# A nanobody against a Kribbella antibiotic biosynthesis monooxygenase

## The starting interface

The starting design is a nanobody (VHH) that meets its target, an antibiotic biosynthesis monooxygenase from Kribbella, mainly through CDR2. All structures and binding effects here are computed predictions, not experimental results. Residues are numbered sequentially along each chain, not by an antibody scheme.

Target: MAGEKVNVVRYGTKPGAAAENRAKVEALFAQLAAEQPEGLTYQSIELPDGQFLHISSGNGALLQSLSAFKEFQQAGLMDGAPEIIPSTVVGQYP

Starting nanobody: QVQLQESGGGLVQAGGSLRLSCAASGSISSKDPMGWYRQAPGKQREFVAISYDVMFFMAGSVKGRFTISRDNAKNTVYLQMNSLEPEDTAVYYCNVTEFGINYWGQGTQVTVSA

The two are predicted to dock like this:
């Protein structure tokens, strides 16, 4: 929805860690699919060279009750600081 | 304009714990990334932890030993440091990013003796 606030976070993974990070993210999205919390929009996008882009909006507190989210956050697979870009939706389709 | 006040550093024996605090002045919210970096002698400043919105990000080198938390009512971020090792010896800097601008504290020294 245009004007909606959105979290944009980009990060790299340690050498050799991209596959493990993807697996952690896949587990998170499996839990999201099973529990189907309302009021949250979330995408994870794998970029070249072991980087990832996460785009989310809505009620992020719903993530904190998910065991897979806690495991992902605590896995320690990032290479350096994440790039955090608080953003606003200009448009969305569908 | 943001001013940052760090506290809680000091000298501790290996295996010990310290809790760092950083209070920000001005209009800072959970949507302004706030956290900790450190710089050991002869090394570059490195990321330790960031709190942003409901998310927390931790460097792999401190995984399982350090925990970041944030009190939005006080605009304060905390770093709980457990199982400290001599390699954790560094000046720890608080950082906040507001509208793309980085503000840094003066740093607090943490020294971990063997």

In CDR2, Y52 hydrogen-bonds to target N7 and lies against target N7, I84 and P86, while F57 covers target V9, M78, P82 and I84. Between them, V54 meets target G60 and Q64, M55 touches target N7, and the F56 backbone hydrogen-bonds to target Q73.

P33 in CDR1 also rests on target I84. From the framework, F47 lies along a target loop at M78 and G80 to P82, and K63 reaches target Q74 and A75, hydrogen-bonding to the latter's backbone.

Each mutant is built on the current lead, initially the starting design, and compared with it.

## CDR2 and the surface around target I84

With V54L and F57S together, predicted affinity is much lower. The mutant cannot be placed reliably, so its contacts are unknown. Serine is too small and polar to replace a ring on a hydrophobic patch, a plausible cause, although the bulkier leucine near target G60 and Q64 may contribute.

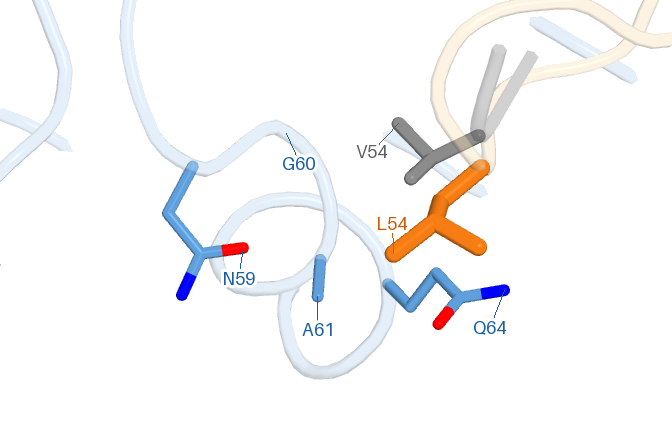
Binder swap V54L beside target G60, A61 and Q64, with the old side chain gray, the new one orange and target residues blue. Dashes in these pictures mark polar contacts in a single prediction; only those that persist from model to model count as bonds in the text.

Pairing F56S with F57V makes the modelled interface deteriorate sharply, leaving no dependable pose. Valine is hydrophobic but probably too short to span target V9, M78, P82 and I84. Its effect cannot be separated from that of the serine.

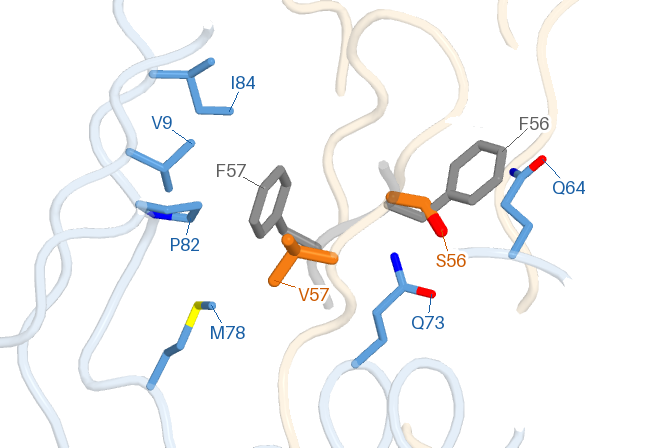
Binder swaps F56S and F57V near target V9, Q73, M78, P82 and I84.

Y52R lowers predicted affinity. Arginine keeps the hydrogen bond to target N7 and still meets target I84 and P86, but no longer lies against N7. Binder I50 gains target I84, while binder F47 loses target M78 and binder K63 loses target A75. A flexible, charged chain seems a poorer fit here than a flat ring.

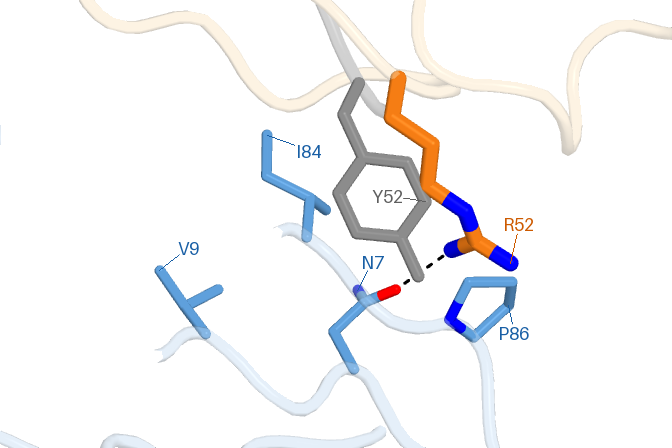
Binder swap Y52R among target N7, V9, I84 and P86.

Predicted affinity decreases steeply when I50G is combined with Y52N, and the placement becomes uncertain. Binder I50 only grazes target P82 and I84 beforehand, so losing the tyrosine ring is the more obvious suspect, though glycine could also loosen the start of CDR2.

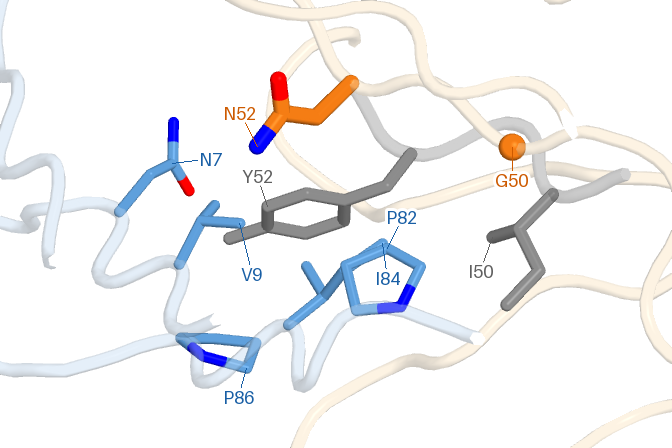
Binder swaps I50G and Y52N near target N7, P82, I84 and P86.

The P33I and F57Q mutant has far lower predicted affinity. No reliable complex emerges. Both original residues touch target I84, and the swaps remove proline's rigidity and put a polar amide where a nonpolar ring sits. Either could be responsible.

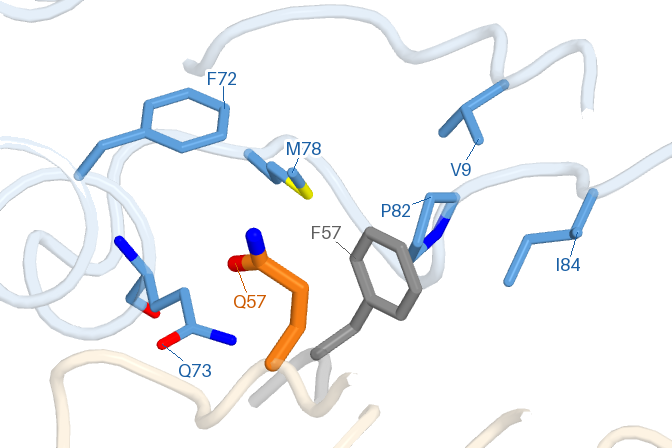
Binder swap F57Q facing target V9, M78, P82 and I84.

## The target's helices and the adjoining strands

With M55F and M58Y, predicted affinity increases, and this mutant becomes the current lead. Methionine 55 touches only target N7, whereas phenylalanine also reaches the hydrophobic target residues L63 and F69. At binder position 58, a faint contact with target M78 becomes faint contacts with target Q73, G76 and M78. The added burial at 55 is the likelier explanation, but neither swap is tested alone.

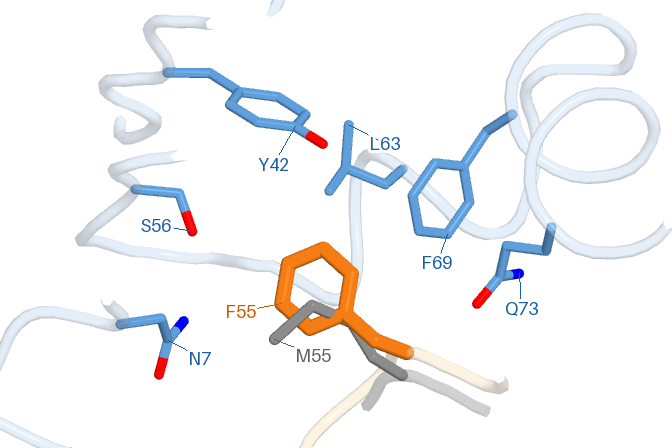
Binder swap M55F among target N7, Y42, L63 and F69.

Combining Y52L with F55H gives a much lower predicted affinity. The binder has no trustworthy pose. Leucine cannot make tyrosine's hydrogen bond to target N7, and histidine offers a smaller, more polar ring to target L63 and F69, so both sites may suffer.

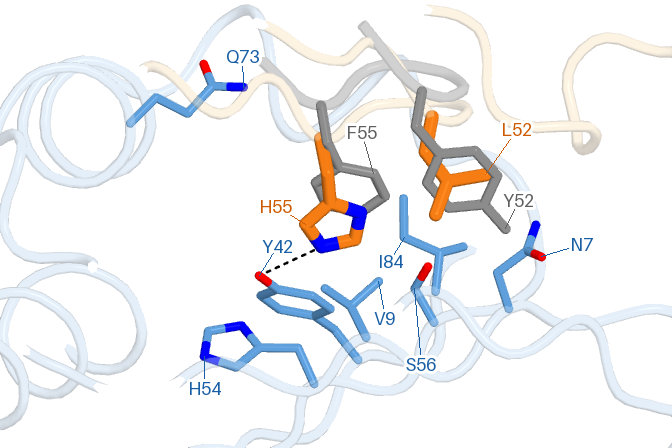
Binder swaps Y52L and F55H near target N7, V9, Y42 and I84.

For P33R in CDR1, predicted affinity is lower. Arginine touches target I84 just as proline does, but binder F47 loses target M78. The charge finds no new partner, and compact proline may better suit this nonpolar surface.

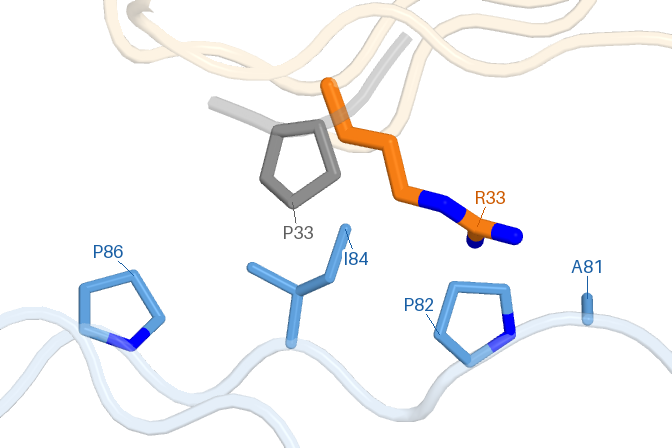
Binder swap P33R beside target A81, P82, I84 and P86.

F56L improves the modelled interface and is carried forward in the current lead, alongside M55F and M58Y. The backbone hydrogen bond to target Q73 survives, while the ring's contact with that residue disappears. The contacts do not account for the gain.

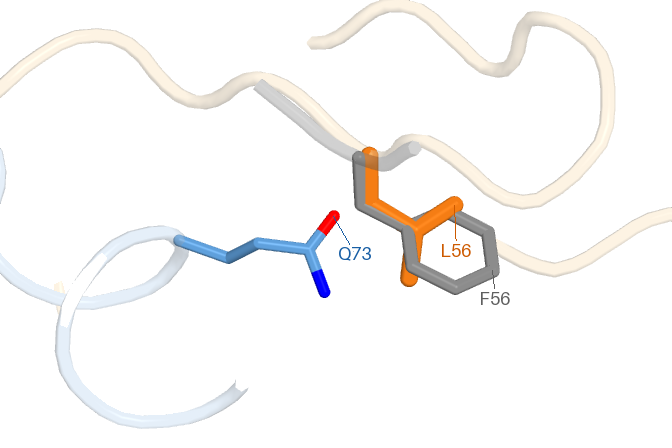
Binder swap F56L next to target Q73.

Predicted affinity decreases markedly with F55I. Phenylalanine sits firmly against target N7, L63 and F69, but isoleucine only brushes target N7, Q64, F69 and Q73. Binder V54 gains a contact with target A61 and a backbone hydrogen bond to target Q64, without making up the loss. Hydrophobicity alone seems insufficient at 55, where shape and reach probably matter too.

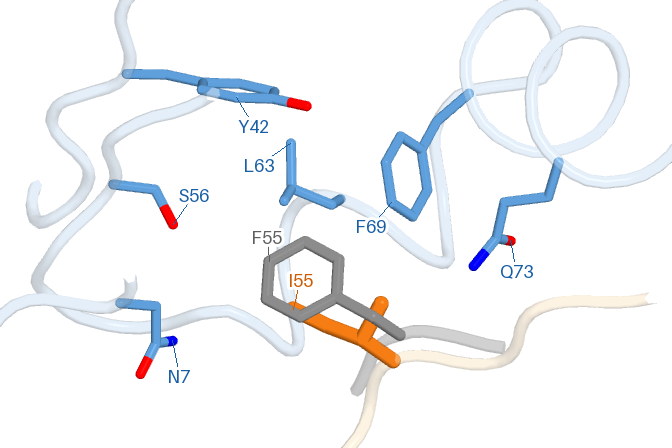
Binder swap F55I among target N7, L63, F69 and Q73.

## CDR2 between target N7, V9 and Q73

Y52R, repeated on the current lead, makes the modelled interface deteriorate severely. Arginine again hydrogen-bonds to target N7 and touches target N7 and I84, but it misses target P86, and binder F55 loses target N7. In both backgrounds, keeping the hydrogen bond is not enough.

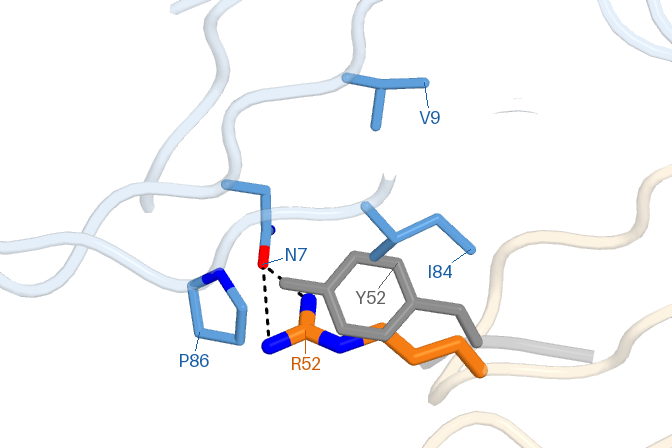
Binder swap Y52R with target N7, V9, I84 and P86.

F57Y leaves predicted affinity essentially unchanged and is not adopted. Tyrosine covers the same target residues, V9, M78, P82 and I84, and binder Y52 picks up target V9. The shared ring appears to do the work, with the hydroxyl simply tolerated.

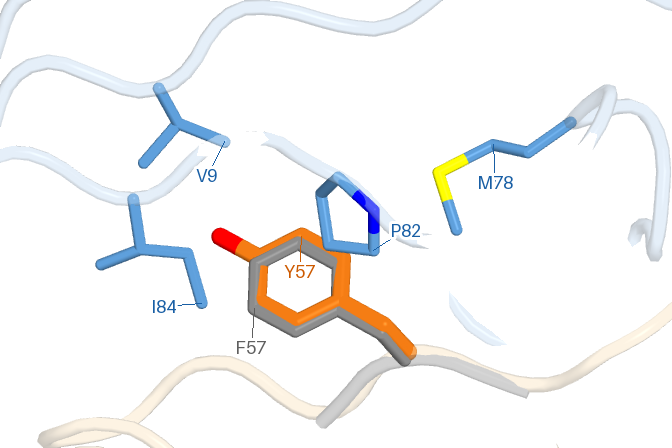
Binder swap F57Y against target V9, M78, P82 and I84.

When F55S accompanies L56E, predicted affinity is lower. Serine gives up the ring's contacts and only skims target F69 and Q73, while glutamate retains the backbone bond to target Q73. Binder Y52 gains target V9, and binder D53 hydrogen-bonds to target N7. The missing ring is a likely cost, though the new charge may matter too.

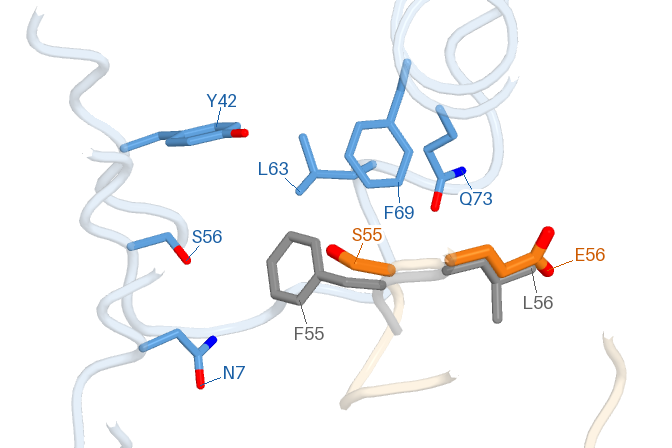
Binder swaps F55S and L56E near target N7, L63, F69 and Q73.

With L56R, predicted affinity stays about level, and the current lead keeps its leucine. The backbone bond to target Q73 persists, as expected for a bond that uses no side-chain atoms. Binder Y52 again gains target V9, and binder D53 again bonds to target N7, with no clear net benefit.

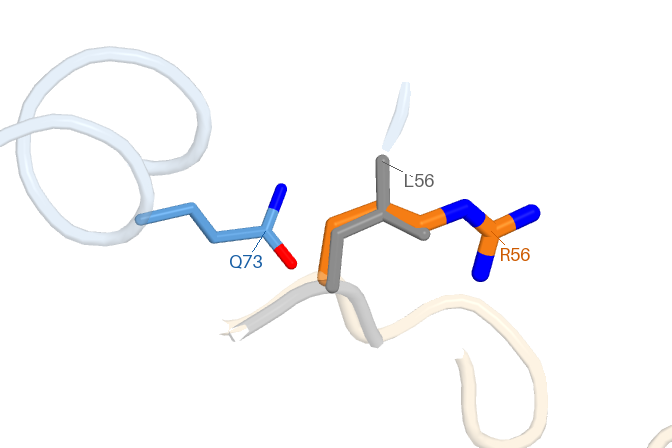
Binder swap L56R next to target Q73.

The modelled interface deteriorates greatly with Y52D and F55L. Aspartate bonds to target N7 but leaves target I84 and P86, and leucine trades target N7 and L63 for V9 and Y42, keeping F69. Binder K31 forms new bonds to target K5 and N7, yet binder V54, L56 and F57 lose target Q64, Q73 and I84, respectively. Replacing both rings seems to unsettle much of CDR2.

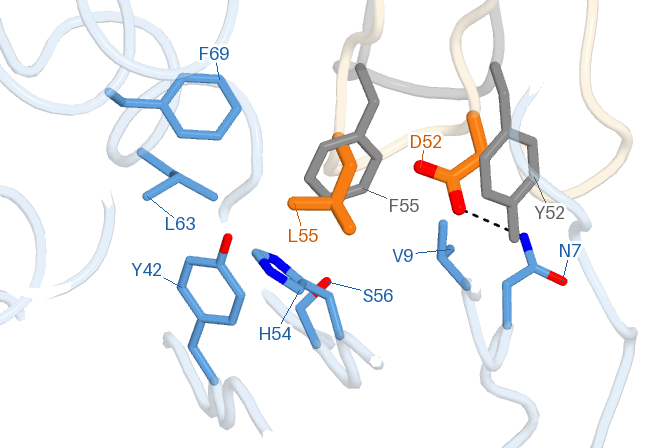
Binder swaps Y52D and F55L near target N7, V9, Y42, L63 and F69.

Y52T decreases predicted affinity sharply. Threonine keeps only target I84, with no hydrogen bond to target N7, and the binder shifts. Binder K31 and V54 form backbone bonds to target N7 and Q64, and binder F55 meets target V9, but binder F47 loses target M78 and G80 and binder I50 loses target P82. This suggests that tyrosine helps position the whole nanobody.

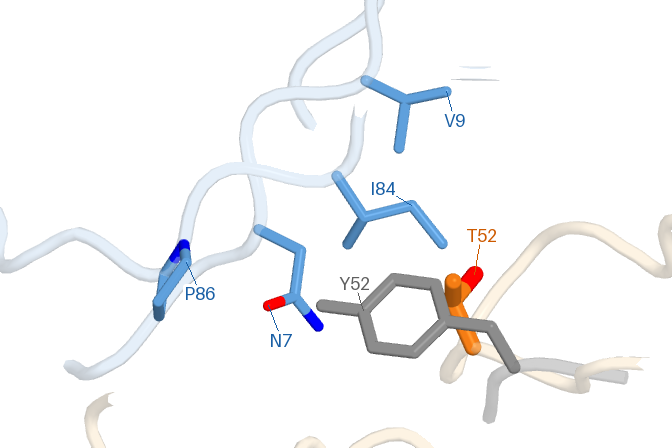
Binder swap Y52T among target N7, V9, I84 and P86.

Predicted affinity is far lower for Y52W with L56F. Tryptophan touches target N7, V9 and I84 but lacks the hydrogen bond and the target P86 contact. Binder F47, F55 and F57 lose target M78, N7 and V9, respectively, so the larger ring may displace its neighbours. Phenylalanine 56 keeps the backbone bond to target Q73, but it undoes an earlier gain and may share the blame.

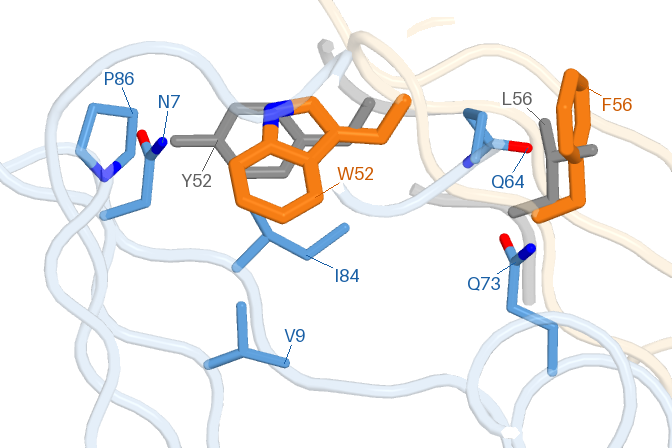
Binder swaps Y52W and L56F near target N7, V9, Q73, I84 and P86.

## The complete interface

The best design overall carries M55F, F56L and M58Y. Its predicted affinity is much higher than that of the start, and its interface is modelled with confidence. It keeps the starting contacts and extends to target L63 and F69, while binder I50 now rests on target P82 and binder Y58 on target Q74.

Final nanobody: QVQLQESGGGLVQAGGSLRLSCAASGSISSKDPMGWYRQAPGKQREFVAISYDVFLFYAGSVKGRFTISRDNAKNTVYLQMNSLEPEDTAVYYCNVTEFGINYWGQGTQVTVSA

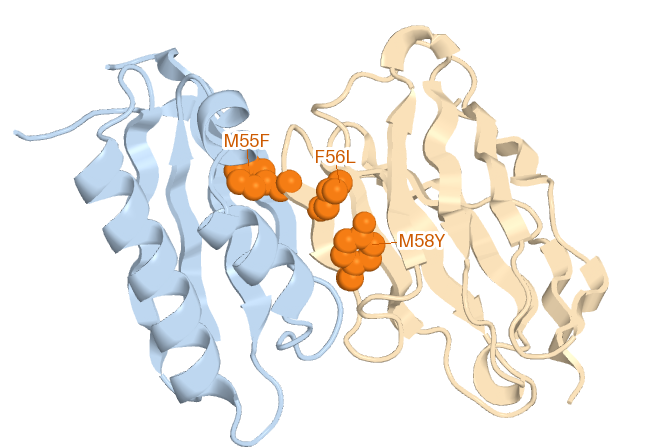
The whole final complex, with the target pale blue, the binder pale orange and side chains that differ from the start as orange spheres.

The predictions favor three aromatic side chains in the binder's CDR2. Position 52 calls for tyrosine, which both bonds to target N7 and covers target I84 and P86. Position 55 does best with phenylalanine, reaching target L63 and F69. Position 57 takes phenylalanine or tyrosine across target V9, M78, P82 and I84.

Binder position 56 contributes a backbone bond to target Q73, with leucine preferred to phenylalanine and arginine about as good as leucine. Binder P33, F47, V54 and K63 supply the surrounding contacts, and Y58 is retained without a separately established benefit.

The predictions argue against arginine at 33, any tested replacement of Y52, and isoleucine at 55. Smaller or more polar non-aromatic residues at 55 and 57 also fare poorly, though mostly as part of paired swaps. New hydrogen bonds elsewhere do not make up for a lost ring in any of these modelled complexes.